User: The target is a DUF3168 domain-containing protein from a Caulobacteraceae bacterium: MLISPERHVYQKLVSTPGVARIVGFQVYPIAVPKTGASLPFIVYKRSNIMRDVALGGPLYVPMVNLQLASWALSYDAVRELADEVRLALDGHTGTLAGATIQDMRLMSETDDFLDPTVAGAQLPPAYEVRQLFQIRWNESTS

The starting minibinder is: SKEELIERYVDLLVKAEKLLRESKKKGRDKEEVKEELKEMVEDFFDSFDLDEEMNEFFREVFDDLFDDIFNN

Structure prediction before any mutation:
Amino acid sequence: MLISPERHVYQKLVSTPGVARIVGFQVYPIAVPKTGASLPFIVYKRSNIMRDVALGGPLYVPMVNLQLASWALSYDAVRELADEVRLALDGHTGTLAGATIQDMRLMSETDDFLDPTVAGAQLPPAYEVRQLFQIRWNESTS
Amino acid sequence: SKEELIERYVDLLVKAEKLLRESKKKGRDKEEVKEELKEMVEDFFDSFDLDEEMNEFFREVFDDLFDDIFNN
Repeated sequence: MLISPERHVYQKLVSTPGVARIVGFQVYPIAVPKTGASLPFIVYKRSNIMRDVALGGPLYVPMVNLQLASWALSYDAVRELADEVRLALDGHTGTLAGATIQDMRLMSETDDFLDPTVAGAQLPPAYEVRQLFQIRWNESTS
Repeated sequence: SKEELIERYVDLLVKAEKLLRESKKKGRDKEEVKEELKEMVEDFFDSFDLDEEMNEFFREVFDDLFDDIFNN
């Protein structure tokens, strides 16, 4: 299996009681699946990756910006979910799913109300909170 | 039901973390604690008759939890 900060974050979210209690295992990459999804849920997407270079070459500890979008039918519900995500991830370090995160920080948070059907899913319009996390992780540790 | 599975899984997470933290504080034998955790997780599998892919995912979750608490 591939080692990535996304797999680490997925596992962290679904193994955090406060998050799992709300969304179960509904933490999806990029887009909501066309069938089987029900609100509330989380969607994550890598927005970019920045690779540092030093005089001796690449540092192999890239900085990844990961957007997590929490979705729910009410504003109170989506705020509760977003707060649980913040508590689980902001300041988090460690090794999960073979990936070591050196630093993870919540950089910005935006509330919205819109249609989650970007991937063609048949879901009602809902509240969204987008949280941008900046992650520094070990890409080459073996 | 799906809701029951999630509730029992969350309960297992909480109980497992408590077991591991208390066992580390007491200086219990690492392999003995690992076996006790494994038994808790296998009992959970038996209760829900989950497919092998899901069982493997859950084993990974609890293996990582064990390593996080006992190796850090």

Where do they meet?

Reply: The site centers on the target's helical residues Tyr10, Gln11, Val14, Ser15, Pro17, Ala20 and Arg21, with loop residues Gly24 and Phe25 and strand residue Leu96. The binder covers it with its first and third helices. Every structure and outcome here comes from computational prediction, not from measurement.

User: What does the binder mutation set Lys34Leu/Asp67Glu/Asp68Glu do?

Reply: The score is essentially unchanged, so the start remains the running best. Glu68 gains a salt bridge to target Lys12, while binder Phe57 loses contact with target Phe25. Positions 34 and 67 make no lasting target contact.

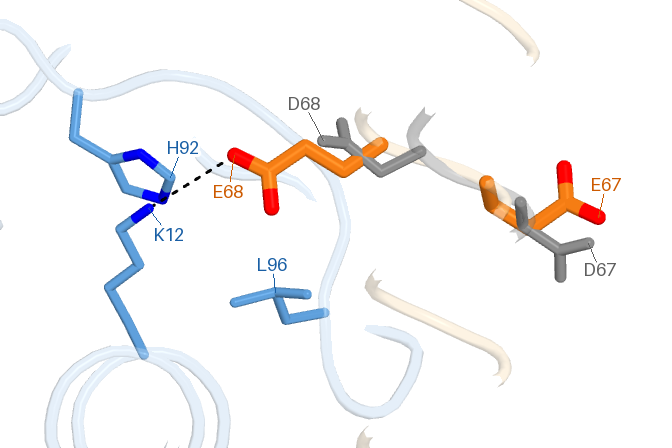
Asp68Glu and Asp67Glu near target Lys12, His92 and Leu96, with old side chains gray, new ones orange and target residues blue. Throughout, dashed lines are the polar contacts of just the one model drawn; the discussion ignores those that don't recur across predictions.

User: And Glu22Lys/Phe66Lys/Asp67Glu?

Reply: It is inferior by the score. None of these positions steadily touches the target before or after, so contacts do not explain it.

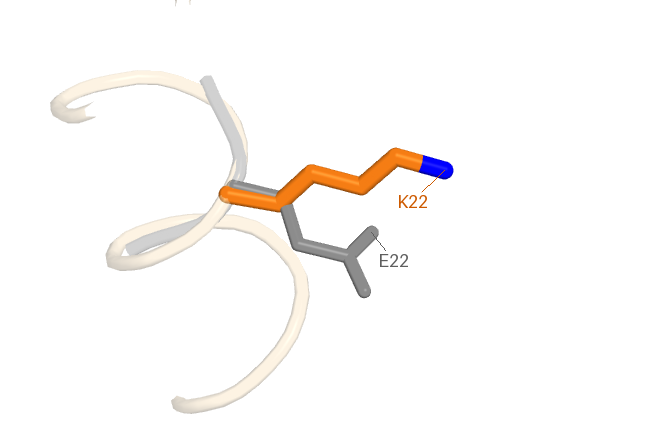
Glu22Lys, with no target residue close enough to draw.

User: What about Tyr9Val/Glu17Arg?

Reply: A large predicted loss, with no reliable placement of the binder. In the first helix, Tyr9 normally hydrogen-bonds to the backbone of target Val14 and rests against target Phe25, while Glu17 has no steady partner. Valine lacks both ring and hydroxyl, a plausible cause.

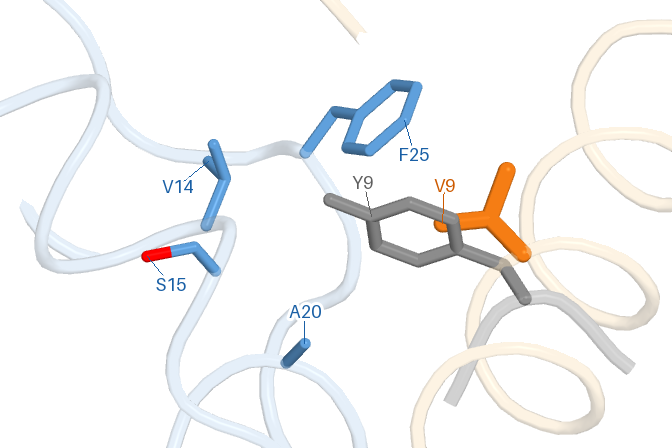
Tyr9Val beside target Val14, Ser15, Ala20 and Phe25.

User: Leu13Val/Glu60Arg/Asp64Glu?

Reply: This is far inferior by the score, and its pose is uncertain. In the running best, Leu13 covers target Ser15 and Pro17, Glu60 pairs with target Arg7, and Asp64 hydrogen-bonds to target Gln11 and the Ala97 backbone. Shorter reach at 13 or charge repulsion at 60 could each contribute.

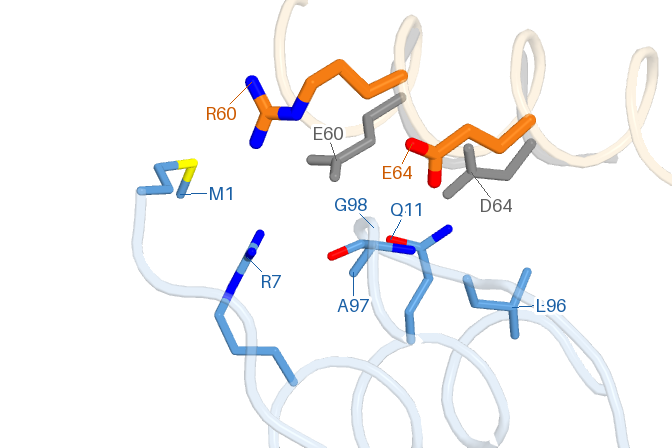
Asp64Glu and Glu60Arg near target Arg7, Gln11, Leu96 and Ala97, overlaid on the earlier pose.

User: How does Glu17Arg/Phe45Met/Asp67Glu fare?

Reply: It is a predicted gain and becomes the running best. Unlike glutamate, Arg17 hydrogen-bonds to the backbone of target Ser15 and lies against target Pro17, despite the like charge of target Lys12 nearby. Met45 and Glu67 have no steady target contacts. Arginine's long, hydrogen-donating side chain may be what helps, though this trial does not isolate it.

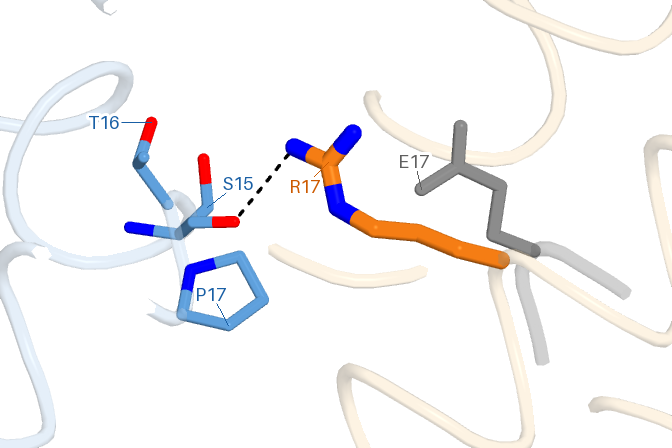
Glu17Arg beside target Ser15, Thr16 and Pro17.

User: Leu5Ile/Val10Leu?

Reply: The predicted loss is large, and no dependable pose emerges. Leu5 only grazes target Phe25, but Val10 nestles against target Pro17, Ala20 and Arg21, where leucine may fit poorly.

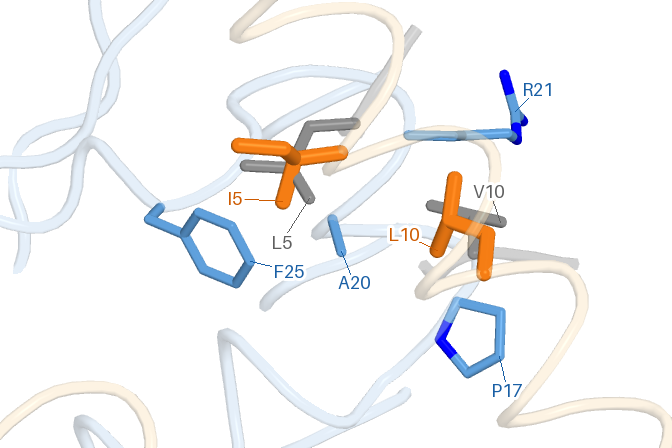
Val10Leu and Leu5Ile near target Pro17, Ala20, Arg21 and Phe25.

User: What happens with Tyr9Leu/Phe57Tyr?

Reply: It is far inferior by the score, with the binder's position unresolved. Leucine cannot supply Tyr9's side-chain hydrogen bond. Phe57, in the third helix, sits against target Tyr10, Val14 and Phe25, a nonpolar patch that may not welcome a hydroxyl. Either could be responsible.

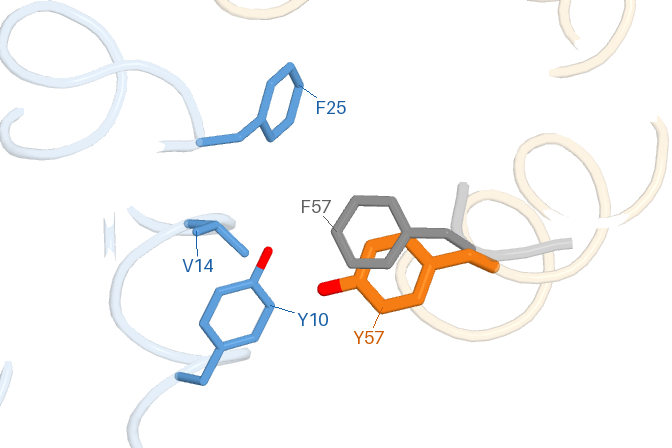
Phe57Tyr near target Tyr10, Val14 and Phe25, overlaid on the earlier pose.

User: And Asn55Lys/Asp64Gly?

Reply: Superior by the score, this becomes the running best. Gly64 gives up aspartate's hydrogen bonds to target Gln11 and Ala97 and only brushes target Leu96. Position 55 remains without a steady partner, while binder Asn72 gains a hydrogen bond to the backbone of target Thr95. The helix end may settle differently, but the contacts explain this only partly.

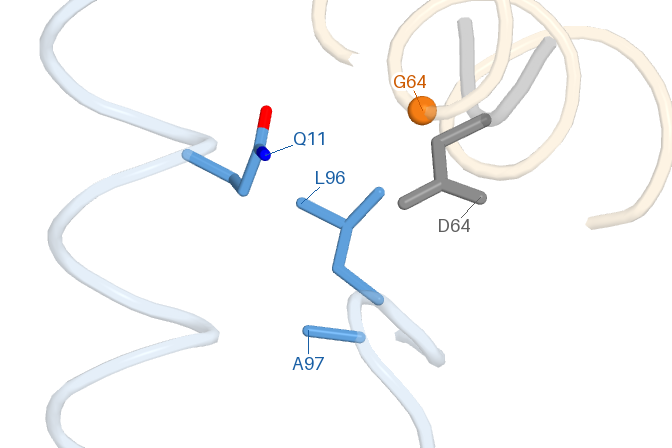
Asp64Gly beside target Gln11, Leu96 and Ala97.

User: Leu65Val/Asp68Glu?

Reply: The pair brings a predicted gain and is carried forward. Position 65 skims target Ser15 either way. Asp68 already pairs with target Lys12 in the running best, and Glu68 keeps that salt bridge while leaving target Leu96. Binder Arg17 adds a hydrogen bond to target Ser15, suggesting a subtle repositioning that neither mutation can claim alone.

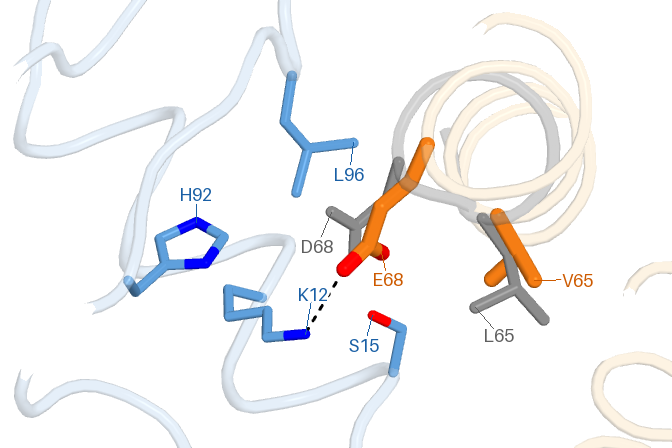
Asp68Glu and Leu65Val near target Lys12, Ser15, His92 and Leu96.

User: What about Tyr9Val/Arg17Glu?

Reply: That is a large predicted loss. Val9 still touches target Phe25 but loses target Ala20 and the hydrogen bond to target Val14. Glu17 keeps none of arginine's contacts. Binder Ile6 and Leu13 also part from target Phe25 and Pro17, respectively, as though the first helix loosens.

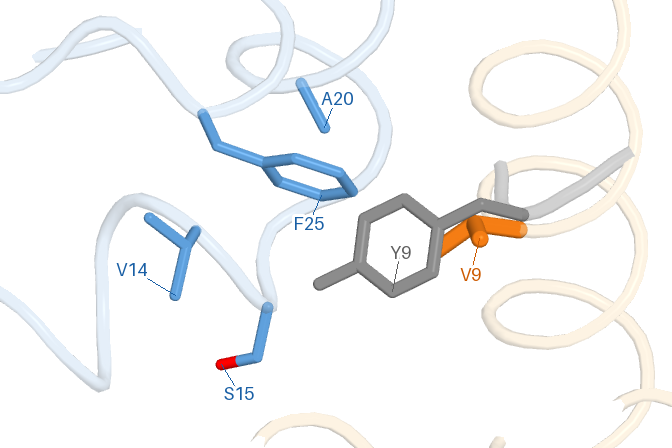
Tyr9Val near target Val14, Ser15, Ala20 and Phe25.

User: Tyr9Val/Val10Asp?

Reply: By the score it is far inferior, and the docking is unreliable. Besides removing tyrosine's ring and hydrogen bond, it puts a charge where valine meets target Pro17 and Ala20, which is probably costly even with target Arg21 nearby.

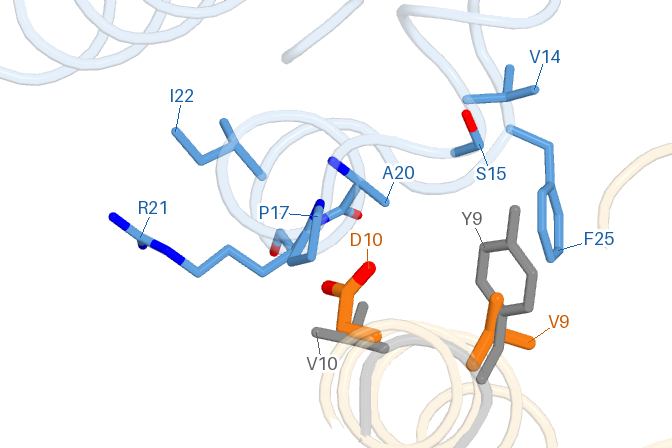
Tyr9Val and Val10Asp near target Val14, Pro17, Ala20, Arg21 and Phe25, overlaid on the earlier pose.

User: How about Lys2Glu/Asp46Ala?

Reply: The score stays about level, and the running best stands. Neither position holds a target contact before or after.

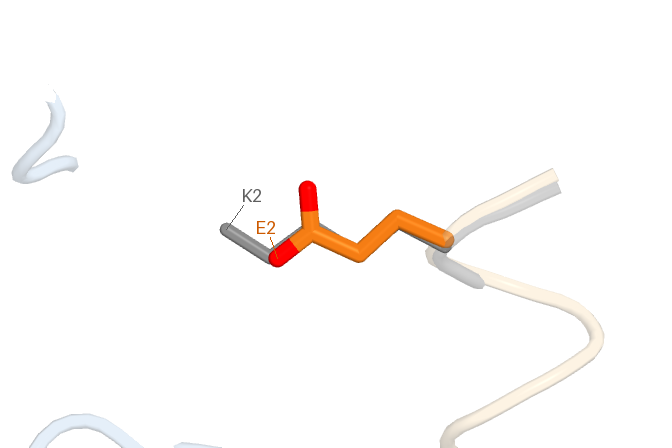
Lys2Glu, with no target residue near enough to show.

User: Tyr9Met/Arg17Leu?

Reply: A large predicted loss follows, without a trustworthy pose. These nonpolar side chains cannot make the hydrogen bonds that Tyr9 and Arg17 offer target Val14 and Ser15, suggesting that hydrophobic bulk is not enough.

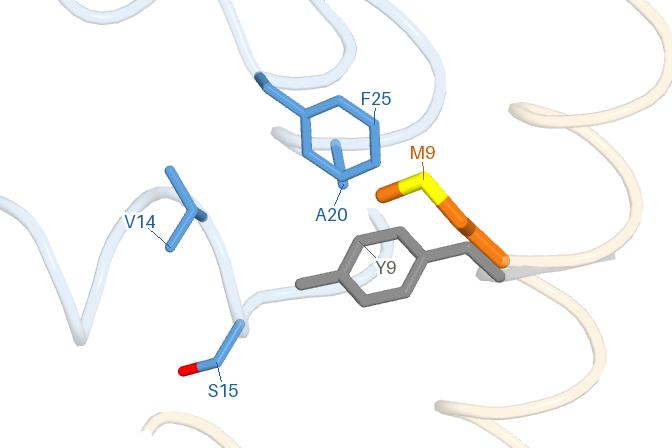
Tyr9Met near target Val14, Ser15, Ala20 and Phe25, overlaid on the earlier pose.

User: And Tyr9Glu/Val10Thr/Glu60Ile?

Reply: This variant is far inferior by the score. Glu9 retains target Phe25 but loses the hydrogen bond to target Val14, and both Glu9 and Thr10 miss target Ala20. Binder Ile6 slips off target Phe25, while position 60 just grazes target Gln11 either way. The added polarity at 9 and 10 probably suits this nonpolar surface poorly.

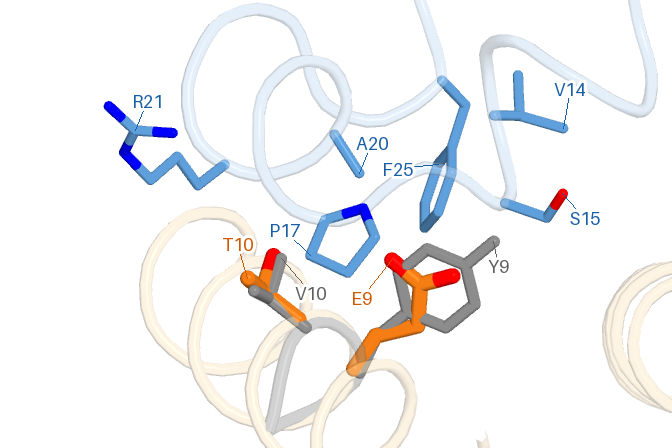
Val10Thr and Tyr9Glu near target Val14, Pro17, Ala20, Arg21 and Phe25.

User: Val10Leu/Leu13Gln/Asn72Leu?

Reply: The result is a large predicted loss. Leu10 loses target Ala20, and Gln13 keeps target Ser15 but loses target Pro17. Binder Val14 also leaves that proline, and binder Ile6 leaves target Phe25. Position 72 only brushes target Thr95 in both designs. The close fit around the proline seems disrupted.

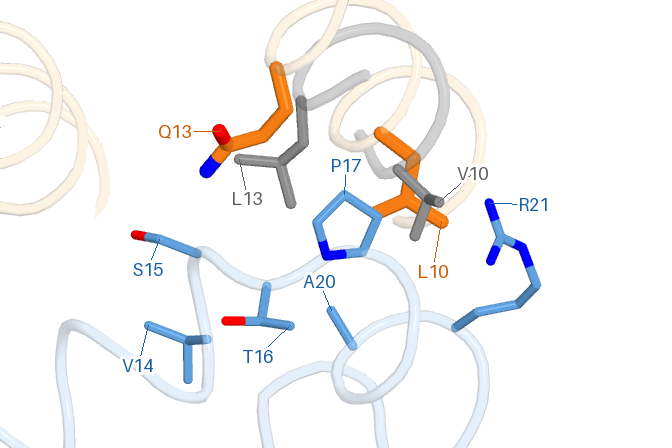
Val10Leu and Leu13Gln near target Ser15, Pro17, Ala20 and Arg21.

User: What does Leu13Ala/Val65Phe/Glu68Leu do?

Reply: It is far inferior by the score and cannot be placed with confidence. Alanine shrinks the side chain covering target Ser15 and Pro17, phenylalanine may crowd target Ser15, and leucine cannot form a salt bridge with target Lys12. Their effects cannot be separated.

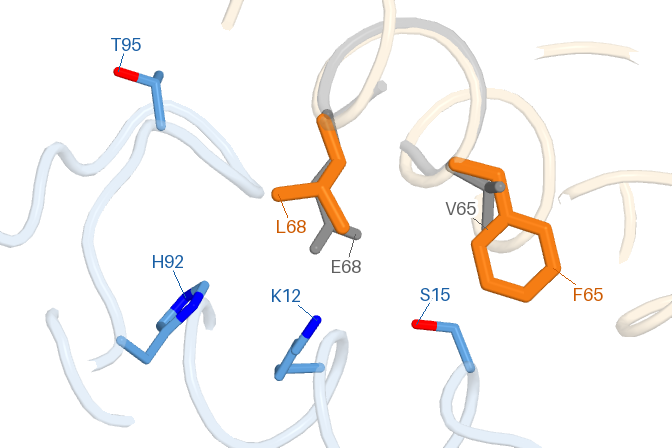
Glu68Leu and Val65Phe near target Lys12, Ser15, His92 and Thr95, overlaid on the earlier pose.

User: Asp11Lys/Asn71Asp?

Reply: There is no clear predicted gain or loss, so the running best stays. Neither position steadily engages the target with either side chain.

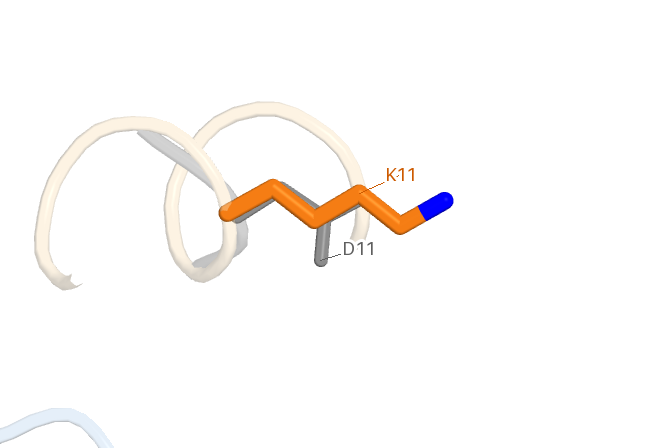
Asp11Lys, with no target residue within drawing range.

User: Which design is best overall?

Reply: The one carrying Glu17Arg/Phe45Met/Asn55Lys/Asp64Gly/Leu65Val/Asp67Glu/Asp68Glu, which is far superior to the start by the score and has a confidently predicted interface: SKEELIERYVDLLVKARKLLRESKKKGRDKEEVKEELKEMVEDFMDSFDLDEEMKEFFREVFDGVFEEIFNN

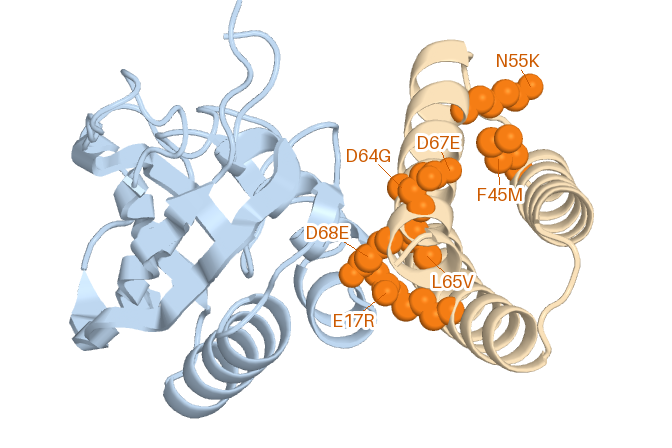
The final complex, with the target pale blue, the binder pale orange and side chains that differ from the start as orange spheres.

User: So what does this target want from a binder?

Reply: The predictions favor a close nonpolar fit edged by hydrogen bonds. On the binder's first helix, that means tyrosine at 9 to reach the target's Val14 backbone and Phe25, compact valine at 10 against target Pro17 and Ala20, and leucine at 13 over target Ser15 and Pro17. Binder Ile6 and Val14 extend the packing, and Arg17 hydrogen-bonds to target Ser15.

On the third helix, binder Met54, Phe57 and Phe58 gather around target Phe25, binder Val61 meets target Ser15, and an acidic residue at 68 pairs with target Lys12. The hydrogen bonds of binder Asp64 appear dispensable.

The predictions argue against replacing binder Tyr9, enlarging Val10, shortening Leu13, or making 10 or 13 polar. Every variant altering these positions is a large predicted loss, although each carries other mutations too.